Side-chain replacements in a nanobody designed against a MepB family protein

The starting design was a 122-residue nanobody modelled against a MepB family protein from Staphylococcaceae. Its CDR3 lay across the target's strands and adjoining loops, with CDR1, CDR2 and part of the framework completing the interface. All structures and binding outcomes described here were computed, and none was measured.

Target sequence: MYKDYISWKLLCNIQMEMSLRFNNIHIEDWNLEYEAFNFNFNQITFKSRLAKKTPKKAGYFVAFWHKDEQYKNVPFSVDESKDKLLINIIDGSKQGQFIFPKEMLQTKGVLKSDQHNGKMAMRVYPSWEVDLNQSALKTQSWQTPYFVNMSDVYHKDEVLSLYLD

Starting nanobody sequence: QVQLVETGGGLVQPGGSLRLSCTASGYTSDISFMNWVRQAPGKGLEWLSGIWADDPDTYYVDSVKGRFTISRDNAKNTLYLQMNSLQPDDTAVYFCARRIYDDETGQATEYWGQGTQVTVSS

A model of the two together, with the target as the first chain:
């Protein structure tokens, strides 16, 4: 099943180009419309997503929720989170990855904690998104350090640093 | 404020077909994912299929791939599930569910229909 994911095909290309291997691959129970699965690289754990293009709005949309015991959608908490949230973007010739560390997701209120209620979805703005309104530009600004544009030649040491840090 | 009503369930012999419909009312959404989910007797909920309101991509669990077809008619606010080659283990209550995303708040709210019974038996 996960081997048919277009996001997995991108990860396979990264494995080949960077001579690395992802392991411990597990399809998630929820968020299947975003190709949701987990994997490891070295001892670091990843939650993977493929973001959705939305024609009427800039950026891409992605979700990361699960069900509580009452079958209600809830955000992931800091304690439930993997080390990284990896959001793949594949939009024709444009492709790339956001690699968000858990600590940044906590700081930005994406993960539920004592200080934040958490989010079940968000918008991501790759470097190729231009002419953004002020709110989207502010969001893009904090996301940009975690984005690697892979549409053309990319810096492998930058990818490796985001995966391992 | 979103109400979903399923129709089209019933009794069918093995190998038969049914078409389920789910009509929505009171609905307004920017980003919406529409789903079919079933619950067999004594079992938990099983997600079957989904489709976006604004794009044609469809999603299926492997067990129904090739037998079930999801579709929608946005003009009628109606979601469909065409079920072919039905077998006794397809017997379940079938629900439609709609997940509405709010990208300003980051919330994902689900609305559920009451379900329609499908029984596959000789």
């Amino acid at each position: 099943m996960y081997k048919d994911y277009i996001s997995w095909k991108l990860l396979c290309n990264i494995q080949m180009e960077m001579s690395l291997r992802f392991n411990n691959i597990h399809i998630e129970d929820w968020n299947l419309e975003y190709e949701a699965f987990n994997f490891n690289f070295n001892q670091i754990t990843f939650k993977s997503r493929l973001a959705k293009k939305t024609p009427k709005k800039a950026g891409y949309f992605v979700a990361f929720w699960h069900k509580d015991e009452q079958y209600k959608n809830v955000p992931f908490s800091v304690d439930e989170s993997k080390d990284k949230l990896l959001i793949n973007i594949i939009d024709g010739s444009k492709q790339g990855q956001f690699i968000f560390p858990k600590e940044m997701l906590q700081t930005k209120g994406v993960l539920k904690s004592d200080q934040h209620n958490g989010k079940m979805a968000m918008r991501v703005y790759p470097s190729w998104e231009v002419d953004l309104n002020q709110s989207a530009l502010k969001t893009q600004s904090w996301q940009t350090p975690y984005f690697v544009n892979m549409s053309d030649v990319y810096h492998k040491d930058e990818v490796l640093s985001l995966y391992l840090d | 404020q979103v109400q979903l009503v399923e129709t089209g369930g019933g009794l069918v012999q093995p190998g038969g077909s049914l078409r389920l419909s789910c009509t929505a009312s009171g609905y307004t959404s920017d980003i919406s994912f529409m789903n079919w989910v079933r619950q067999a007797p004594g079992k938990g909920l099983e997600w079957l299929s989904g489709i976006w309101a604004d794009d044609p991509d469809t999603y299926y669990v492997d067990s129904v791939k090739g037998r079930f077809t999801i579709s929608r008619d946005n003009a009628k606010n109606t979601l469909y599930l065409q079920m072919n080659s039905l077998q006794p283990d397809d017997t379940a209550v079938y629900f439609c569910a709609r997940r509405i995303y709010d990208d300003e708040t980051g919330q994902a709210t689900e609305y559920w229909g009451q379900g329609t019974q499908v029984t596959v038996s000789s």

Numbering was sequential along each chain, without an antibody scheme. In CDR3, Arg99 formed a salt bridge with target Glu33, Tyr101 lay among the target's Tyr34, Phe61, Ala63 and Trp65, and Gly106 paired its backbone with the target's. The acidic binder residues Asp54, Asp55, Asp103 and Glu110 met basic side chains, while framework residues Leu45 and Trp112 rested against target Tyr71. Each candidate was built on and compared with the baseline, the best design up to that point.

Histidine in place of Arg99 left the nanobody's predicted hold on the target much looser than the baseline's. The arginine had bridged to target Glu33 and leaned on target Trp65, whereas the candidate could not be placed reliably. A shorter, mostly neutral side chain may have given up the charge pair without offering enough in return.

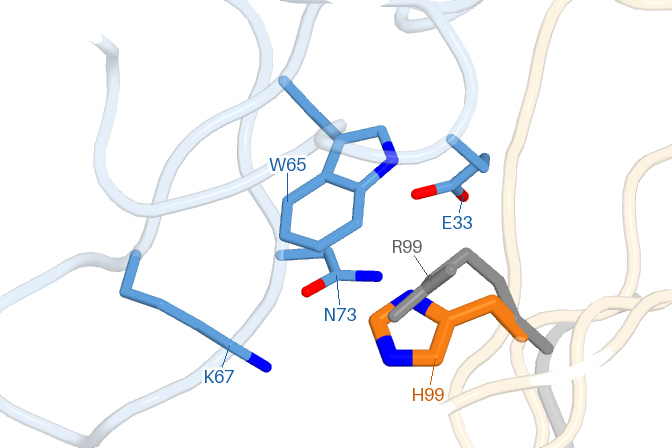
Histidine in place of Arg99 is shown near target Glu33, Trp65, Lys67 and Asn73, with the old side chain gray, the new one orange and target residues blue. These views use one predicted model apiece and draw its polar contacts as dashes; a bond that most other predictions lack is treated as absent in the text.

With tyrosine in place of Arg99, predicted affinity came out far ahead of the baseline. Tyrosine kept the contact with target Trp65, and framework residues Val37, Leu45 and Trp47 gained packing against target Trp30. The salt bridge disappeared, as did the contacts of binder Trp52 and Tyr101 with target Glu33 and of binder Gln107 with target Met120. Aromatic packing, from a ring larger and less polar than histidine's, apparently outweighed these losses. This candidate became the baseline.

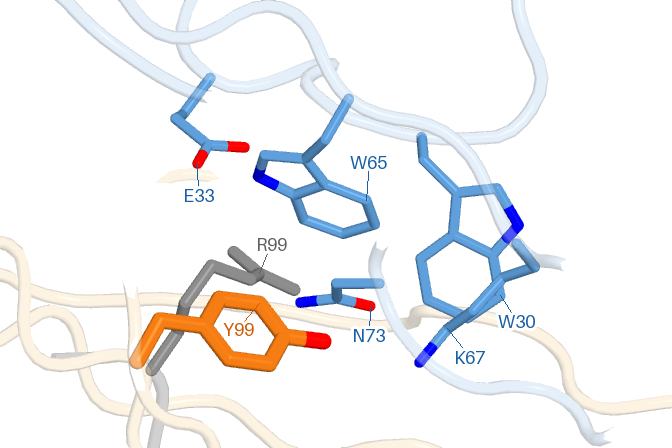
Tyrosine in place of Arg99 is shown near target Trp30, Glu33, Trp65, Lys67 and Asn73.

Isoleucine in place of Tyr101, alanine in place of Gly106 and arginine in place of Glu110 shifted modelled binding very unfavorably. In the baseline, Tyr101 packed against target Phe61, Ala63 and Ala121 and hydrogen-bonded to target Trp65. Gly106 made backbone hydrogen bonds with target Met120 and Ala121, and Glu110 paired with target Lys67. With these CDR3 anchors all altered, no dependable pose emerged, and no single replacement could be blamed.

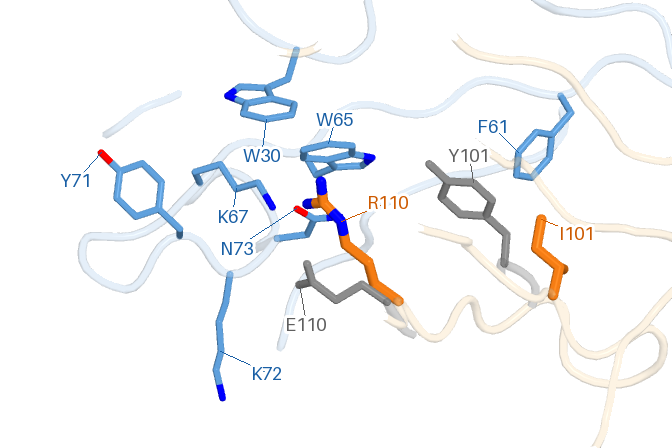
Isoleucine in place of Tyr101 and arginine in place of Glu110 are overlaid on the baseline pose near target Phe61, Trp65, Lys67 and Asn73.

Arginine in place of Tyr59 and methionine in place of Glu110 made the computed hold much looser. Tyr59 in CDR2 had rested on target Glu33, and Glu110 had engaged target Lys67, Lys72 and Asn73. The candidate had no well-defined placement. Methionine's inability to form a salt bridge was a plausible cause, though it was not tested alone.

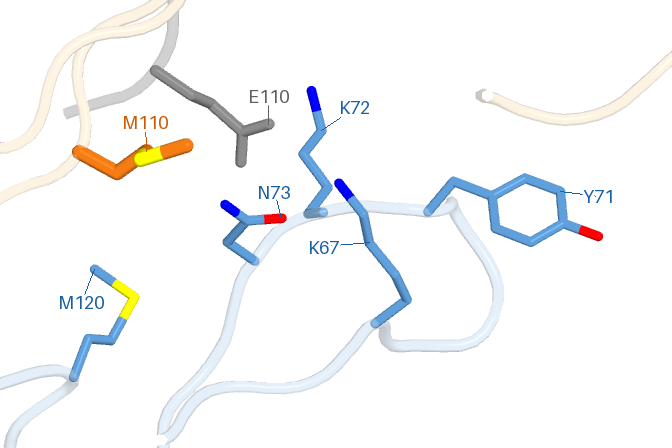
Methionine in place of Glu110 is shown near target Lys67, Tyr71, Lys72 and Asn73.

The expected affinity with valine in place of Thr105 fell far behind the baseline. Both residues made the same backbone hydrogen bond from CDR3 to target Lys119, so the contacts did not explain why trading a hydroxyl for a methyl cost so much.

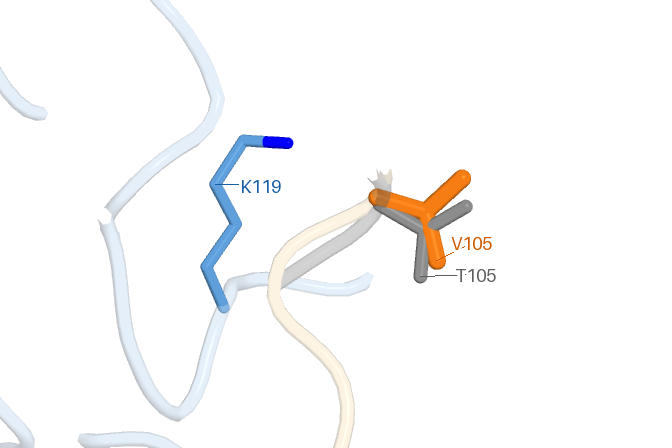
Valine in place of Thr105 is shown beside target Lys119.

Glycine in place of Asp55 left predicted binding about where it was. This CDR2 position lost its salt bridge to target Lys52 and made no lasting contact instead. The bridge seemed dispensable, perhaps because binder Asp54 paired with the same lysine. The baseline kept Asp55.

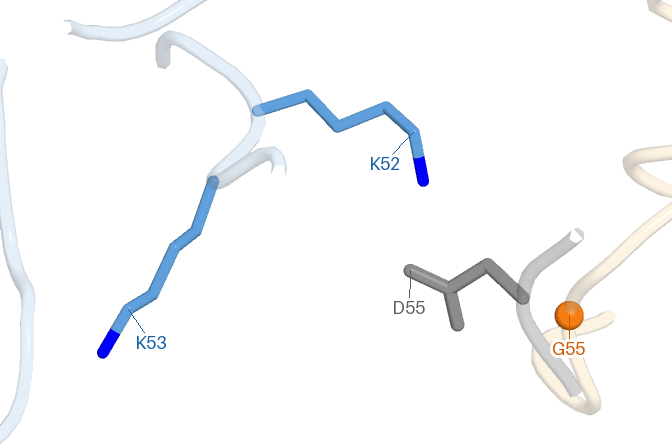
Glycine in place of Asp55 is shown near target Lys52 and Lys53.

Valine in place of Tyr101 and aspartate in place of Gly106 left the modelled grip far looser, and the candidate could not be positioned with confidence. Valine could not supply tyrosine's hydrogen bond to target Trp65 or its broad ring surface. Aspartate may also have crowded the backbone pairing with target Met120 and Ala121, but the two effects were not separated.

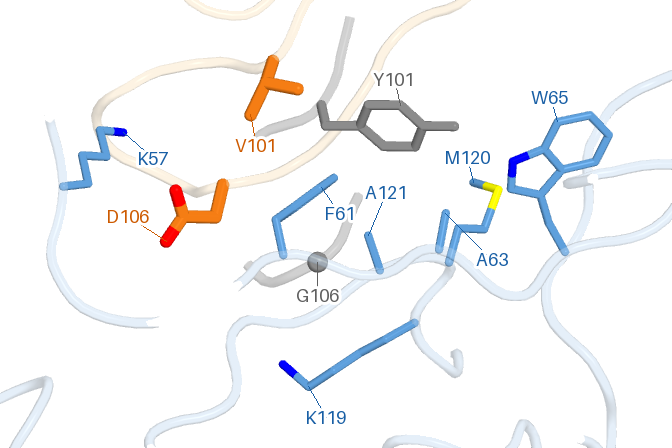
Valine in place of Tyr101 and aspartate in place of Gly106 are overlaid on the baseline pose near target Phe61, Trp65, Met120 and Ala121.

With leucine in place of Met34 and tyrosine in place of Trp52, computed affinity came out ahead. Binder position 34, in CDR1, made no persistent target contact before or after. In CDR2, tryptophan had packed against target Tyr34, Lys52 and Phe61, while tyrosine stayed against the lysine and hydrogen-bonded to target Tyr34. Either that bond or an internal effect of the leucine could have helped. Both replacements entered the baseline.

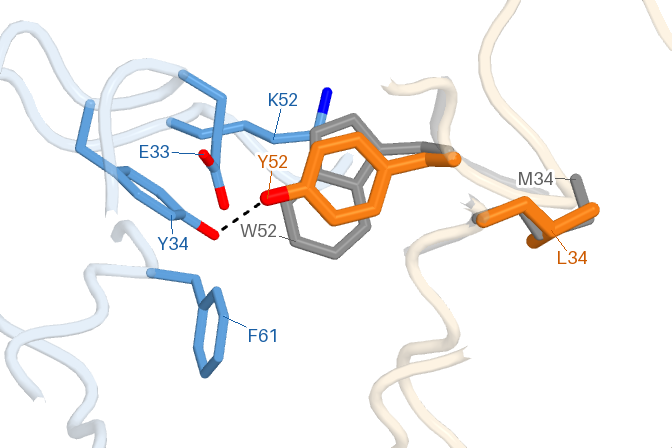
Leucine in place of Met34 and tyrosine in place of Trp52 are shown with target Glu33, Tyr34, Lys52 and Phe61.

Phenylalanine in place of Asp30, proline in place of Phe33 and phenylalanine in place of Tyr52 shifted predicted binding sharply for the worse. Binder position 30 still had no stable partner, and proline only grazed target Glu33, where Phe33 had packed. Phe52 lost the hydrogen bond to target Tyr34 but lay against target Glu33 and Lys52. New contacts elsewhere, with target Thr54, Asn73 and Lys119, did not compensate. Proline may have distorted CDR1, although its effect was not isolated.

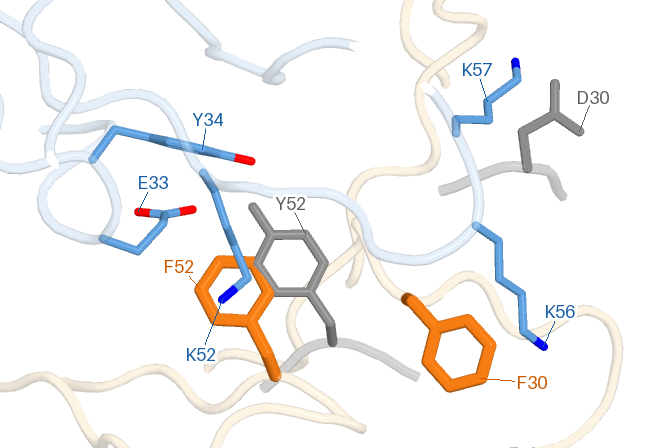
Phenylalanines in place of Asp30 and Tyr52 are shown with target Glu33, Tyr34, Lys52, Lys56 and Lys57.

Aspartate in place of Tyr52 and glutamine in place of Asp55 loosened the expected hold. Asp52 formed a salt bridge with target Lys52, while Gln55 gave one up and touched target Pro55. Since removing Asp55 had mattered little earlier, the likelier cost was the loss of the ring at position 52 and its contact with target Tyr34.

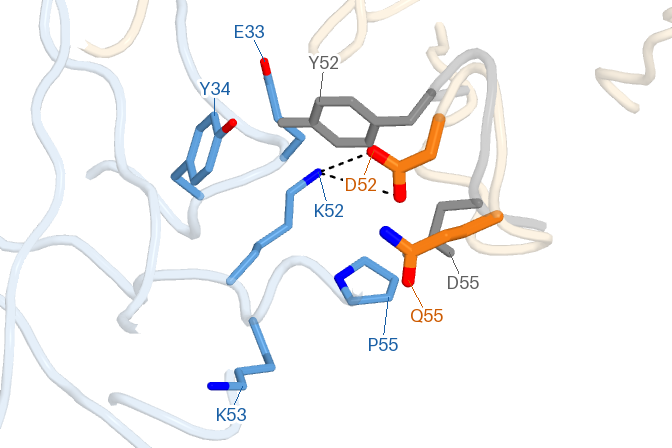
Aspartate in place of Tyr52 and glutamine in place of Asp55 are shown near target Tyr34, Lys52 and Pro55.

With phenylalanine in place of Tyr52, aspartate in place of Glu104 and leucine in place of Ala108, modelled affinity came out ahead. Phe52 traded a hydrogen bond for packing across target Glu33, Tyr34 and Lys52. Glu104 had only brushed target Lys119, and Asp104 made no regular contact. Where Ala108 had reached target Met120 alone, leucine also covered target Trp65 and Asn73. Broader nonpolar packing plausibly helped, though the credit could not be divided. All three replacements were carried forward.

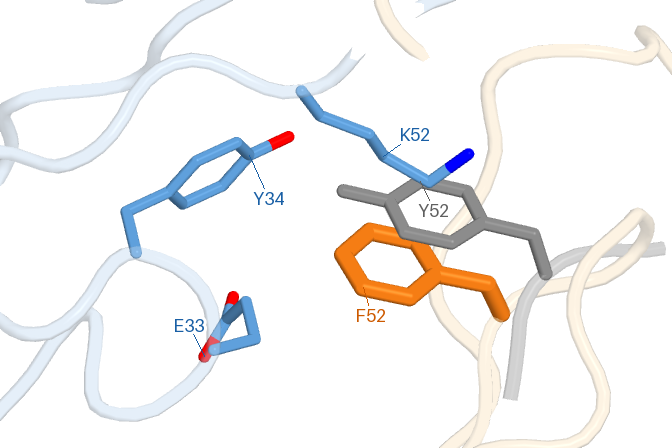
Phenylalanine in place of Tyr52 is shown near target Glu33, Tyr34 and Lys52.

Tyrosine in place of Asp30 shifted computed binding unfavorably. Unlike the aspartate, it packed against target Lys57, which also gained a salt bridge with binder Asp104. The added contacts did not account for the decline.

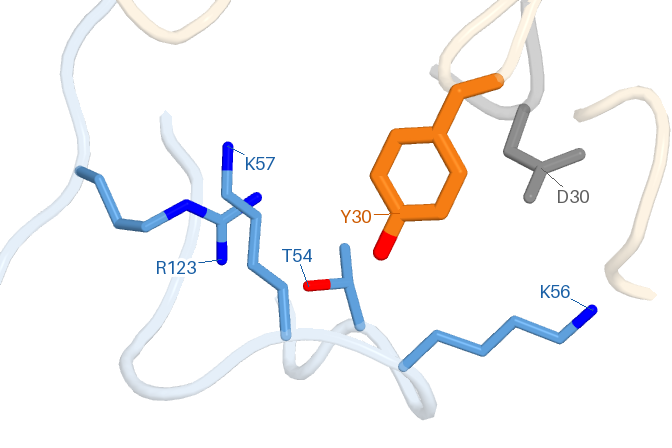
Tyrosine in place of Asp30 is shown near target Thr54, Lys56, Lys57 and Arg123.

Valine in place of Tyr99, arginine in place of Tyr101 and tyrosine in place of Gln107 left the predicted hold far looser, with no trustworthy pose. In this baseline, Tyr99 lay against target Trp65 and Asn73 and hydrogen-bonded to target Lys67, while Gln107 bonded to the backbone of target Gly118. Removing both rings beside target Trp65 and putting a charge into the largely nonpolar site of Tyr101 probably contributed.

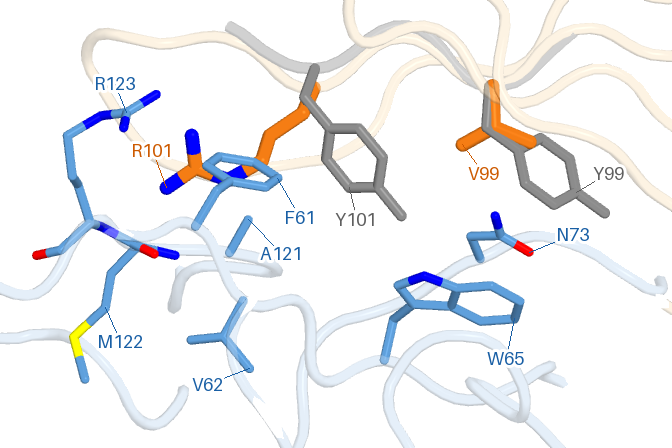
Valine in place of Tyr99 and arginine in place of Tyr101 are overlaid on the baseline pose near target Phe61, Trp65, Asn73 and Ala121.

The expected affinity with arginine in place of Tyr59 and histidine in place of Tyr99 came out far behind. Arg59 stayed against target Glu33 and added a salt bridge to target Glu35. His99 kept target Trp65 but lost target Lys67 and Asn73, and binder Glu110 lost its packing with target Lys72 and its bond to the target Asn73 backbone. Together with the earlier histidine result, this suggested that the smaller ring served the site poorly.

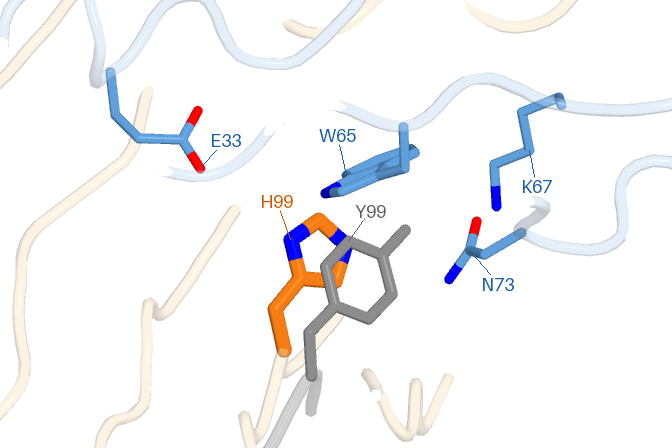
Histidine in place of Tyr99 is shown near target Glu33, Trp65, Lys67 and Asn73.

Asparagine in place of Asp55, tryptophan in place of Tyr99 and phenylalanine in place of Tyr101 moved modelled binding in a strongly unfavorable direction. Asn55 left target Lys52, which paired with binder Asp57 instead. Trp99 packed against target Trp30 and Trp65, and Phe101 occupied its predecessor's site, but the hydrogen bonds to target Lys67 and Trp65 were gone. The tyrosine hydroxyls therefore seemed to matter, although neither was removed alone.

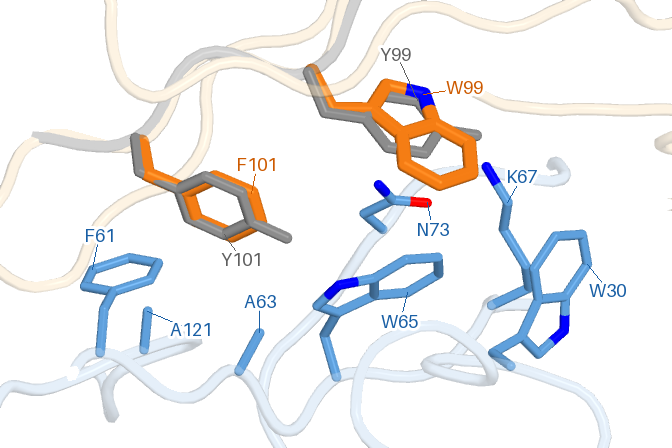
Tryptophan in place of Tyr99 and phenylalanine in place of Tyr101 are shown near target Trp30, Phe61, Trp65 and Lys67.

Asparagine in place of Tyr99 and threonine in place of Asp103 made the computed grip much looser. Asn99 scarcely reached target Trp65 and Asn73. Thr103 remained against target Phe61 but offered only a hydrogen bond to target Lys57, where aspartate had formed salt bridges with that lysine and target Arg123. Binder Glu110 again lost contacts. These losses apparently outweighed new contacts with target Met1, Thr54 and Lys57.

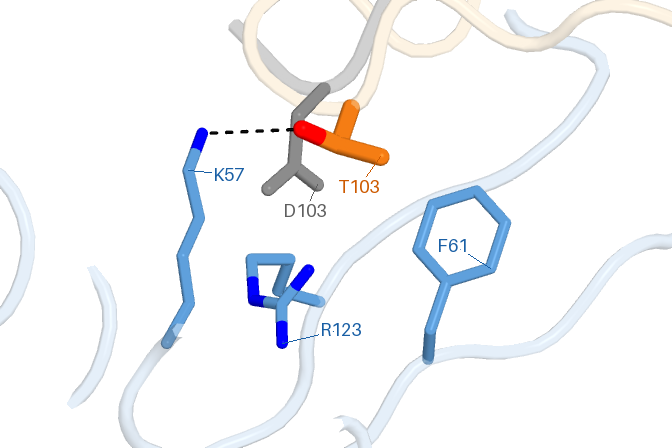
Threonine in place of Asp103 is shown near target Lys57, Phe61 and Arg123.

With glycine in place of Asp55 and proline in place of Leu108, predicted affinity fell far behind. Gly55 lost target Lys52, and proline kept target Met120 but not target Trp65 or Asn73. Binder Gly106 also lost its backbone bond to target Met120. Because Gly55 had been tolerated in an earlier baseline, proline's reduced packing and constrained backbone were the likelier cause.

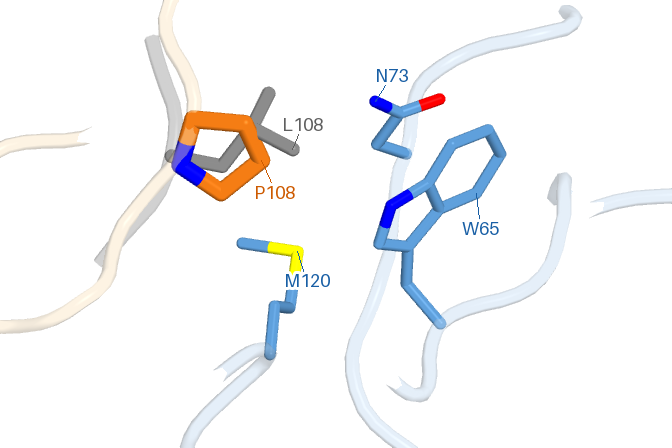
Proline in place of Leu108 is shown near target Trp65, Asn73 and Met120.

The best design overall carried leucine in place of Met34, phenylalanine in place of Trp52, tyrosine in place of Arg99, aspartate in place of Glu104 and leucine in place of Ala108. Its interface was modelled with confidence, and its predicted binding was far better than the starting design's.

Final nanobody sequence: QVQLVETGGGLVQPGGSLRLSCTASGYTSDISFLNWVRQAPGKGLEWLSGIFADDPDTYYVDSVKGRFTISRDNAKNTLYLQMNSLQPDDTAVYFCARYIYDDDTGQLTEYWGQGTQVTVSS

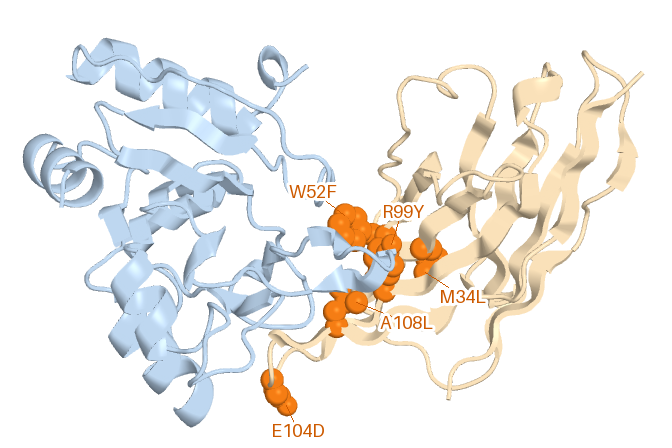
The final complex is shown with the target pale blue, the nanobody pale orange and the side chains that differ from the start as orange spheres.

The predictions favored a binder with tyrosines at CDR3 positions 99 and 101, combining ring packing around target Trp65 and Phe61 with hydrogen bonds. Tyr99 was the only gain isolated by a single replacement. Combined replacements pointed to glycine at 106 for backbone pairing, leucine at 108 for nonpolar coverage, and acids at 103 and 110 facing target Lys57, Arg123 and Lys67. Outside CDR3, the favored designs kept aromatic residues at 33, 52 and 59 around target Glu33, Tyr34 and Lys52, with hydrophobic framework residues against target Trp30, Leu32 and Tyr71. The predictions disfavored histidine at binder position 99, valine at 105 and tyrosine at 30, as well as candidates with proline at 33 or 108 or without tyrosine at 101. Candidates that gained a salt bridge while giving up a well-packed ring were also predicted to bind less well.